# Exploring a nanobody's interface with a DUF5655 protein

The target is a DUF5655 domain-containing protein from Eubacteriales.

Target sequence: MTDDELLFFDSMPQMLPIYEAFCQGLADRGLAFTAKVSRTQISLRNRYVFAAVSLPWRKVKGWPEEYLLVSLGLSYHKESPRVAVATEPYPNRWTHHILLTTSKEVDAELLDWTEEAYRFALIK

Starting nanobody, numbered sequentially rather than by an antibody scheme: EVKLVESGGGLVQPGGSLRLSCAASGGDFDFIDMGWYRQTPGKQRDLVADITELAYAMYGDSVKGRFTISRDNTKNTVYLQMNSLKPEDTAVYYCAREGSRRRGGRLEFTLYWGQGTQVTVSS

The predicted pose of the binder on its target:
């Protein structure tokens, strides 16, 4: 965990454990990546960005006030009640947004989806 | 060297539409938030819309529901579709790209700006 990553969570430090669990889950699967902190998100990259995390920026109707948003890039539309929003910014490129409010939501299913995004990013 | 070139501005009647484009060159754009800001004389540049590399979009309150930001990472280009334009939308619109630098061990963010494109909403 870099100082840049820690400072990203200054505005909502209670979300940091969720991010830590997410990164640890990827490390436990042997998935090497670099993290880049921007103003609005932390992007996770192997050859390309495969996932990003962000904090609440605005109120969204029906969303909690505190969450970590995980965004995953896949080549298809994954349908699941856990996917709060999915968009297709280009043909066959789908971004999926998942809301996490506790560390235990970083489970095998989420990590499987993230590994799928990881593998897709390697071959893009 | 980062270069941002805006296009698509112009004069339009209230209720009309315009589509702005911003082509980015130079630098590494794969990680980069890009966005649109606007400025009227004597005021600071205000956020219009921002979009992440995975296309997560955020909007200023005054444009939400009327404007749509999108990006095409294969062309390093962001777009702003502006619908239901109002006289209050009259401004110079600037494309922006996030940059960062380290000062004293601390990461600091800044924005690279294009030259701007004028949007005028008037009858």
């Amino acid at each position: 965990m870099t100082d840049d990553e820690l400072l990203f969570f200054d505005s909502m430090p209670q979300m940091l454990p969720i991010y830590e669990a997410f990164c640890q889950g990827l490390a436990d699967r042997g998935l090497a990546f670099t993290a880049k902190v921007s103003r609005t998100q932390i992007s996770l990259r192997n050859r390309y960005v495969f996932a990003a995390v962000s904090l609440p920026w605005r109120k969204v109707k029906g969303w909690p006030e505190e969450y970590l948003l995980v965004s995953l890039g896949l080549s298809y539309h994954k349908e699941s009640p856990r996917v709060a929003v999915a968009t297709e910014p280009y043909p066959n490129r789908w971004t999926h947004h998942i809301l996490l409010t506790t560390s235990k939501e970083v489970d095998a299913e989420l990590l499987d989806w993230t590994e799928e995004a990881y593998r897709f990013a390697l071959i893009k | 060297e980062v270069k941002l070139v805006e296009s698509g501005g112009g004069l339009v009647q209230p209720g009309g539409s315009l589509r702005l484009s911003c082509a980015a060159s130079g630098g590494d754009f794969d990680f980069i938030d890009m966005g649109w800001y606007r400025q009227t004389p004597g005021k600071q540049r205000d956020l219009v819309a921002d979009i992440t590399e995975l296309a997560y979009a955020m909007y200023g309150d005054s444009v939400k529901g009327r404007f749509t930001i999108s990006r095409d990472n294969t062309k390093n280009t962001v777009y702003l579709q502006m619908n239901s334009l109002k006289p209050e939308d009259t401004a110079v619109y600037y494309c922006a790209r996030e940059g960062s630098r380290r000062r004293g061990g601390r990461l600091e963010f800044t924005l690279y700006w294009g030259q701007g494109t004028q949007v005028t909403v008037s009858s």

All structures and binding outcomes here are computational predictions, not measurements.

## CDR3 beside target Asp4

The binder's Leu107 rests against target Asp4. Should L107F go into an affinity-maturation round?

Result: No; it is predicted to undermine binding severely. The mutant cannot be placed reliably on the target, so its contacts are unknown. A rigid ring may not fit where leucine does. The starting design remains the reference, the best design so far.

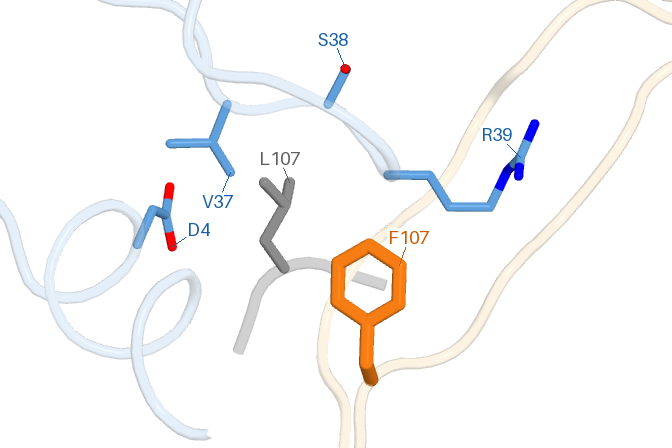
L107F overlaid on the reference pose near target Asp4 and Val37, with the old side chain gray, the new one orange and target residues blue. Throughout, dashed lines are the polar contacts of just the one model drawn; the text counts only contacts that most of the models share.

## The CDR2 and CDR1 contact surface

In CDR2, the binder's Met58 touches target Thr40 and Trp57. Could M58L weaken the modelled interaction?

Result: Unlikely; predicted binding stays similar. Leucine reaches Trp57 but not Thr40, suggesting that methionine's contact with the threonine adds little. The reference keeps Met58.

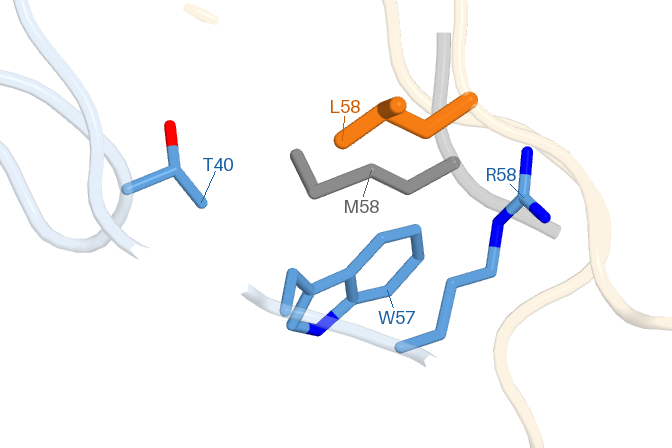
M58L beside target Thr40, Trp57 and Arg58.

Nearby, the binder's Tyr56 lies against target Leu69 and His97. What does Y56V mean for binding?

Result: Essentially unaltered binding is predicted. Valine keeps the His97 contact and gives up Leu69, so the large ring appears dispensable. The substitution is not carried forward.

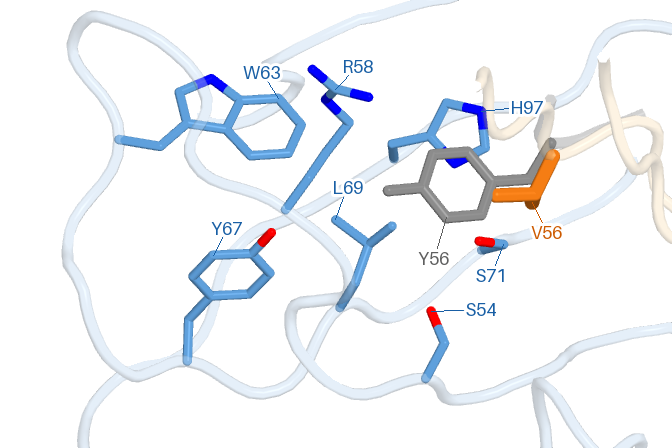
Y56V with surrounding target residues, including Leu69 and His97.

In CDR1, the binder's Asp33 hydrogen-bonds to target Thr40. If D33E were the only difference from the reference, would predicted binding remain the same?

Result: No, it is expected to increase. Glu33 keeps the hydrogen bond, nestles against Thr40 and forms a salt bridge with target Arg39. Elsewhere, binder Asp72 gains a backbone hydrogen bond to target Tyr90. The extra methylene probably brings the carboxylate within better reach of the polar target loop. This mutant becomes the reference.

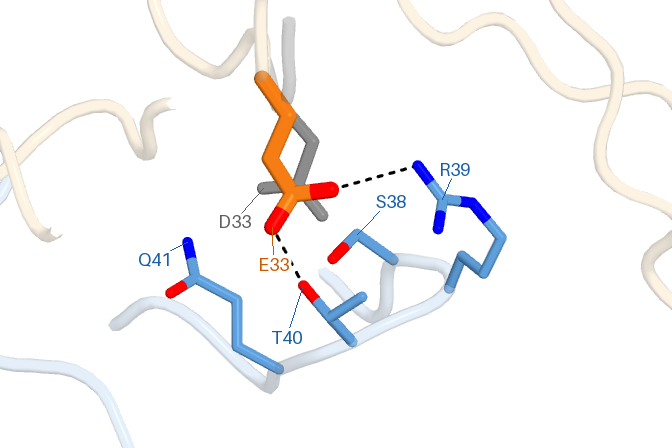
D33E at the target loop from Ser38 to Gln41.

The binder's Phe31 contacts target Lys36, Arg45 and Val49, with a backbone hydrogen bond to Lys36, while Ala57 in CDR2 has no consistent partner. Is a mutant with F31S and A57P expected to bind worse?

Result: No, about equally in the prediction. Ser31 only grazes those three residues, and Pro57 also lacks a steady contact. However, binder Leu54 now touches target Ala52, and binder Tyr59 makes a backbone hydrogen bond to target Arg58. These gains may offset the lost packing, or the ring may matter little. Neither substitution is kept.

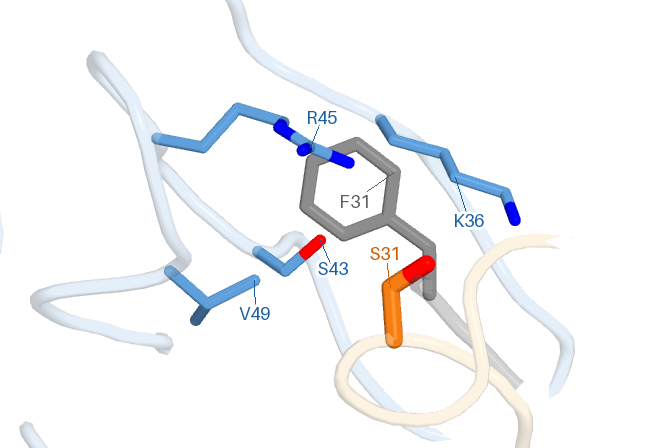
F31S near target Lys36, Arg45 and Val49.

In the current reference, the binder's Met58 touches only target Trp57. Should M58R go into an affinity-maturation round?

Result: Yes; it is predicted to boost binding greatly. The new arginine lies against both target Thr40 and Trp57. Binder Tyr59 gains a backbone hydrogen bond to the target's own Arg58, while binder Asp72 loses its bond to target Tyr90. Arginine's long chain and flat, charged tip often suit a tryptophan neighbour, which may outweigh repulsion from nearby target Arg39. M58R joins D33E in the reference.

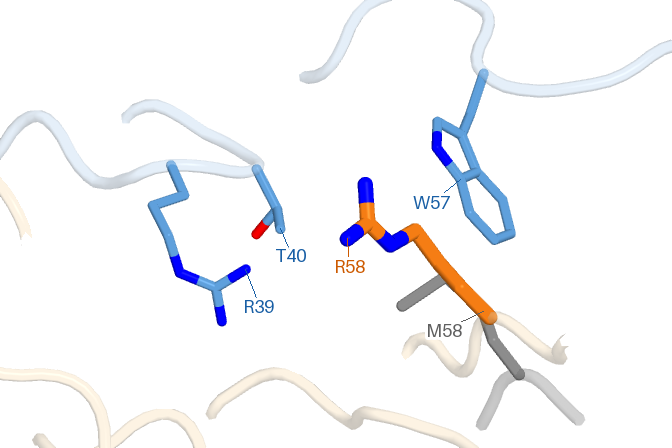
M58R with target Arg39, Thr40 and Trp57.

The binder's Glu33 now hydrogen-bonds to target Ser38, Thr40 and Gln41, and its Tyr56 still touches target Leu69 and His97. Could E33D together with Y56V weaken the modelled interaction?

Result: Yes, weaker binding is predicted. Asp33 retains Ser38 and Thr40 but loses Gln41, and Val56 loses Leu69, although binder Phe31 gains packing against target Lys36. Y56V alone was neutral in an earlier background, so the shorter acid is the likelier cause, though this mutant does not isolate it. The reference stands.

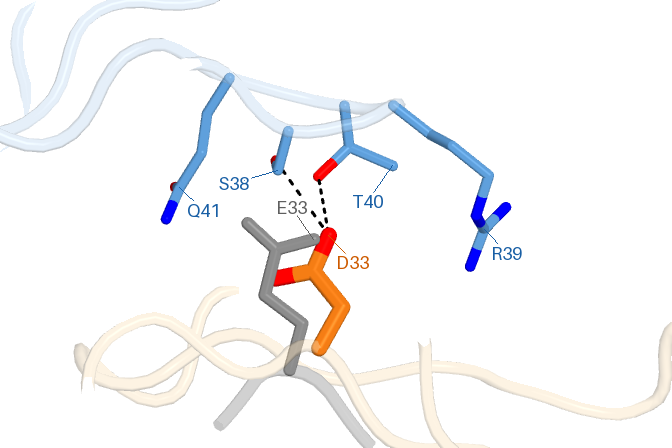
E33D beside target Ser38, Arg39, Thr40 and Gln41.

The binder's Asp30, in CDR1, only brushes target Tyr48, while its Tyr56 sits against target Leu69 and His97. What do D30R and Y56T together mean for binding?

Result: Enhanced binding is predicted. Arg30 lies against Tyr48 and hydrogen-bonds to it, Thr56 keeps only His97, and framework Asp61 of the binder gains a contact with target Arg58. Reaching Tyr48 is a plausible explanation, but the effects of the two substitutions cannot be separated. Both enter the reference.

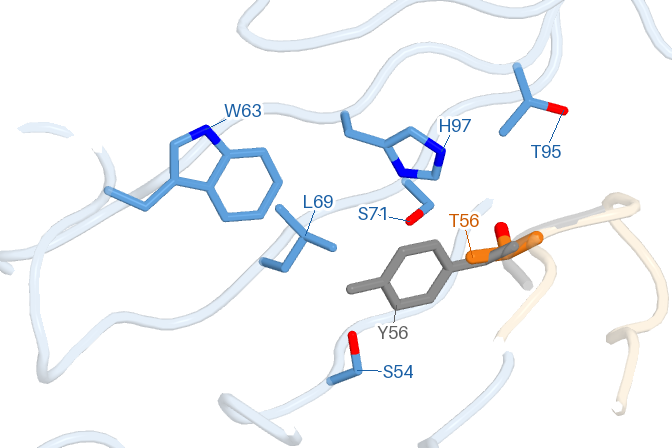
Y56T among target residues including Leu69, Thr95 and His97.

## Around the target's Arg39 loop

In CDR3, the binder's Phe109 covers target Val37, Ser38 and Arg39. If F109N were the only change, would predicted binding remain the same?

Result: No, it is expected to decrease. Asn109 still meets Ser38 and Arg39 but loses Val37. A small polar amide is probably a poor replacement for a broad ring against that hydrophobic residue. Phe109 stays.

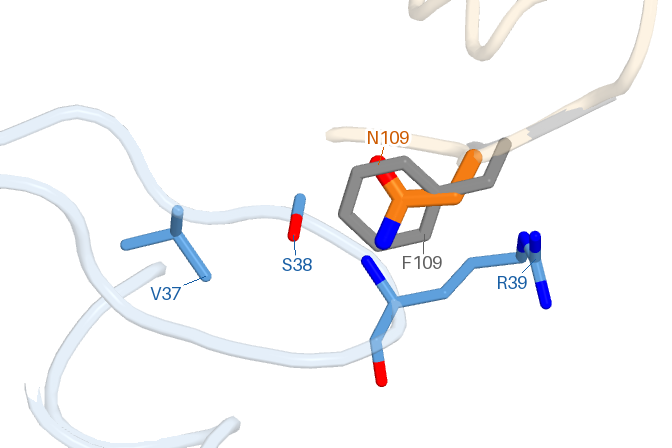
F109N next to target Val37, Ser38 and Arg39.

The binder's Arg58 touches target Thr40 and Trp57, close to the positive charge of target Arg39. Is the R58K mutant expected to bind worse?

Result: Yes, predicted binding is worse. Lysine contacts only Trp57, and binder Asp61 loses its packing against target Arg58. Since lysine is also positive, arginine's advantage seems to involve its reach and flat guanidinium group, beyond charge alone. The reference retains arginine.

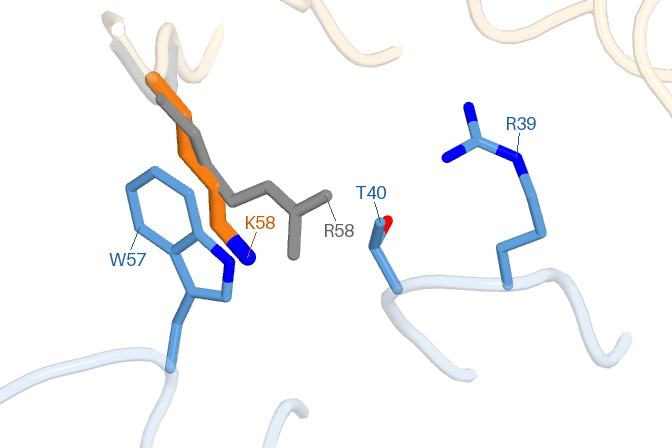
R58K with target Arg39, Thr40 and Trp57.

## Facing the target's strands

The binder's Ile32, in CDR1, makes no lasting contact with the target. Should I32Y go into an affinity-maturation round?

Result: Yes; it is predicted to boost binding. Tyr32 merely skims target Lys36, so its own contacts do not explain the gain. Elsewhere, binder Asp50 gains a salt bridge with target Arg39. Binder Glu98 gains one with Lys36, giving up its packing against target Ser38 and Arg39 and its hydrogen bond to the Arg39 backbone. The tyrosine may act indirectly by shifting neighbouring loops. It is carried forward.

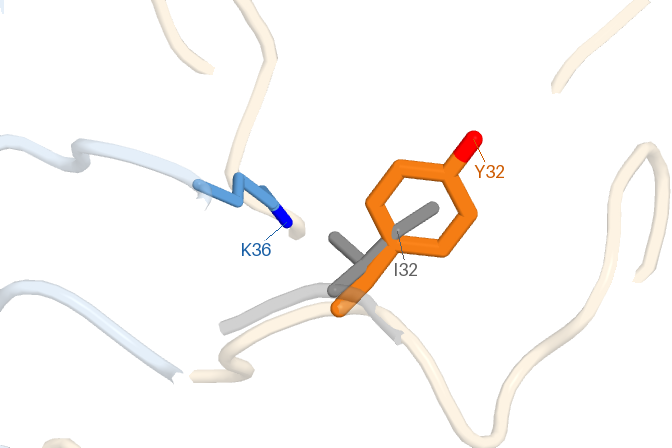
I32Y shown with target Lys36.

In CDR2, the binder's Leu54 sits against target Val49, Ala51 and Ser71 and makes a backbone hydrogen bond to target Thr95. Could L54S weaken the modelled interaction?

Result: Yes, it is predicted to weaken it drastically. No dependable bound arrangement emerges, so there are no new contacts to read. Serine is probably too small and polar to cover this largely nonpolar patch, which suggests that leucine acts as an anchor. Leu54 stays.

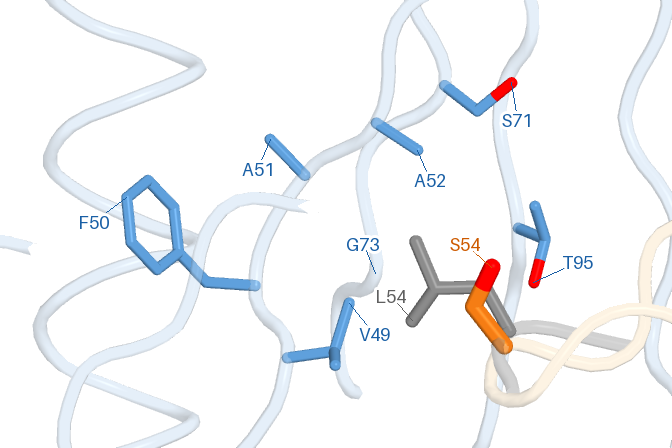
L54S overlaid on the reference pose near target Val49, Ala51, Ser71 and Thr95.

The binder's Phe31 now leans on target Arg45 and Tyr48, with a backbone hydrogen bond to target Lys36. What does F31E mean for binding?

Result: Predicted binding is about the same. Glu31 loses the ring's packing but makes backbone hydrogen bonds to Lys36 and Arg45, and binder Glu53 switches its salt bridge from Lys36 to Arg45. As with the serine mutant, other contacts may make up for the missing ring. The reference keeps Phe31.

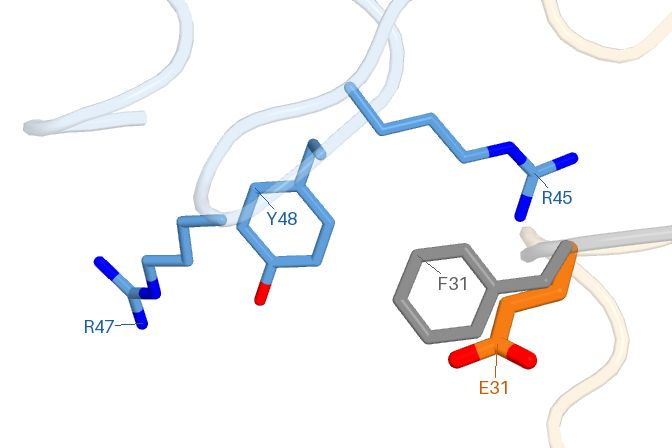
F31E beside target Arg45, Arg47 and Tyr48.

## The ends of CDR2

The binder's Asp50 forms a salt bridge with target Arg39. If D50N were the only change, would predicted binding remain the same?

Result: Yes, it is expected to stay much the same. Asn50 loses the bridge and makes only glancing contact with target Thr40. Meanwhile, binder Arg58 hydrogen-bonds to the Thr40 backbone and is no longer close to Arg39. The new bond and reduced repulsion may balance the lost attraction. Asp50 is retained.

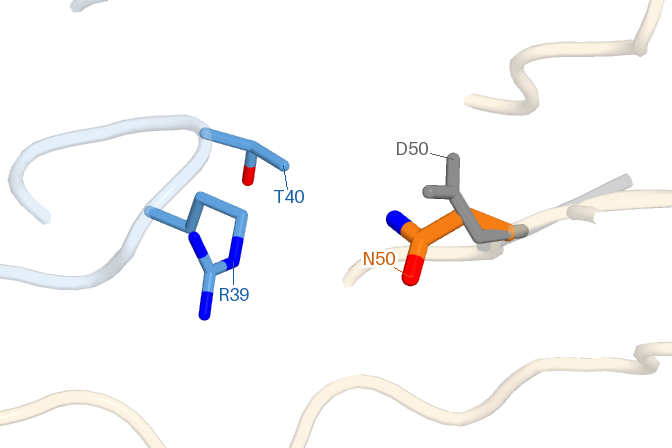
D50N near target Arg39 and Thr40.

The binder's Tyr59 lies at the fringe of target Trp57 and Arg58. Is the Y59I mutant expected to bind worse?

Result: No, about equally in the prediction. Isoleucine's contact with both residues is just as faint, suggesting that neither side chain contributes much to the interface. The reference is unchanged.

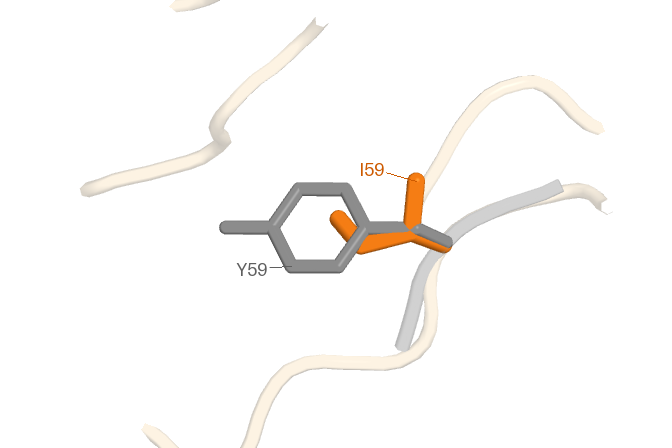
Y59I, with no target residue close enough to be drawn.

## What this target wants from a binder

The best design overall carries D30R, I32Y, D33E, Y56T and M58R. It is predicted to bind far better than the starting nanobody, with a confidently modelled interface.

Final sequence: EVKLVESGGGLVQPGGSLRLSCAASGGDFRFYEMGWYRQTPGKQRDLVADITELATARYGDSVKGRFTISRDNTKNTVYLQMNSLKPEDTAVYYCAREGSRRRGGRLEFTLYWGQGTQVTVSS

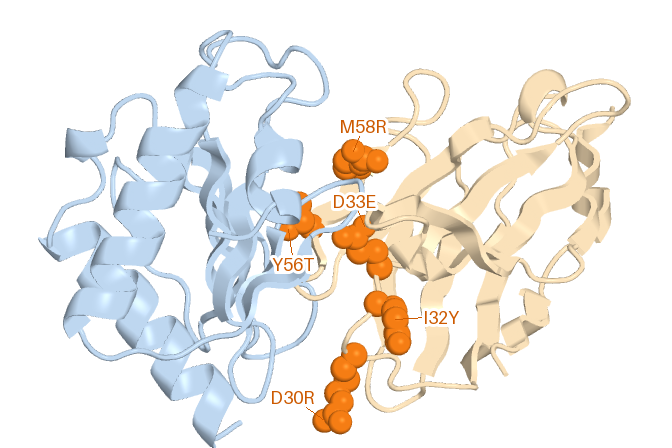
The whole final complex, with the target pale blue, the binder pale orange and side chains that differ from the start as orange spheres.

The predictions favor three hydrophobic contacts from the binder: Leu54 on target Val49, Ala51 and Ser71, Leu107 beside target Asp4, and Phe109 across target Val37 to Arg39. They also favor long charged side chains, with binder Glu33 hydrogen-bonding to target Ser38, Thr40 and Gln41, and binder Arg58 spanning target Thr40 and Trp57. Binder Tyr32 appears to help indirectly. Binder Arg30, against target Tyr48, is favored as part of a pair with Thr56.

Binder positions 31, 50, 56 and 59 look more tolerant, even where a substitution removes aromatic packing or a salt bridge. The changes that the predictions argue against are a small polar residue at 54 or 109, phenylalanine at 107, replacing arginine with lysine at 58, and probably shortening the acid at 33.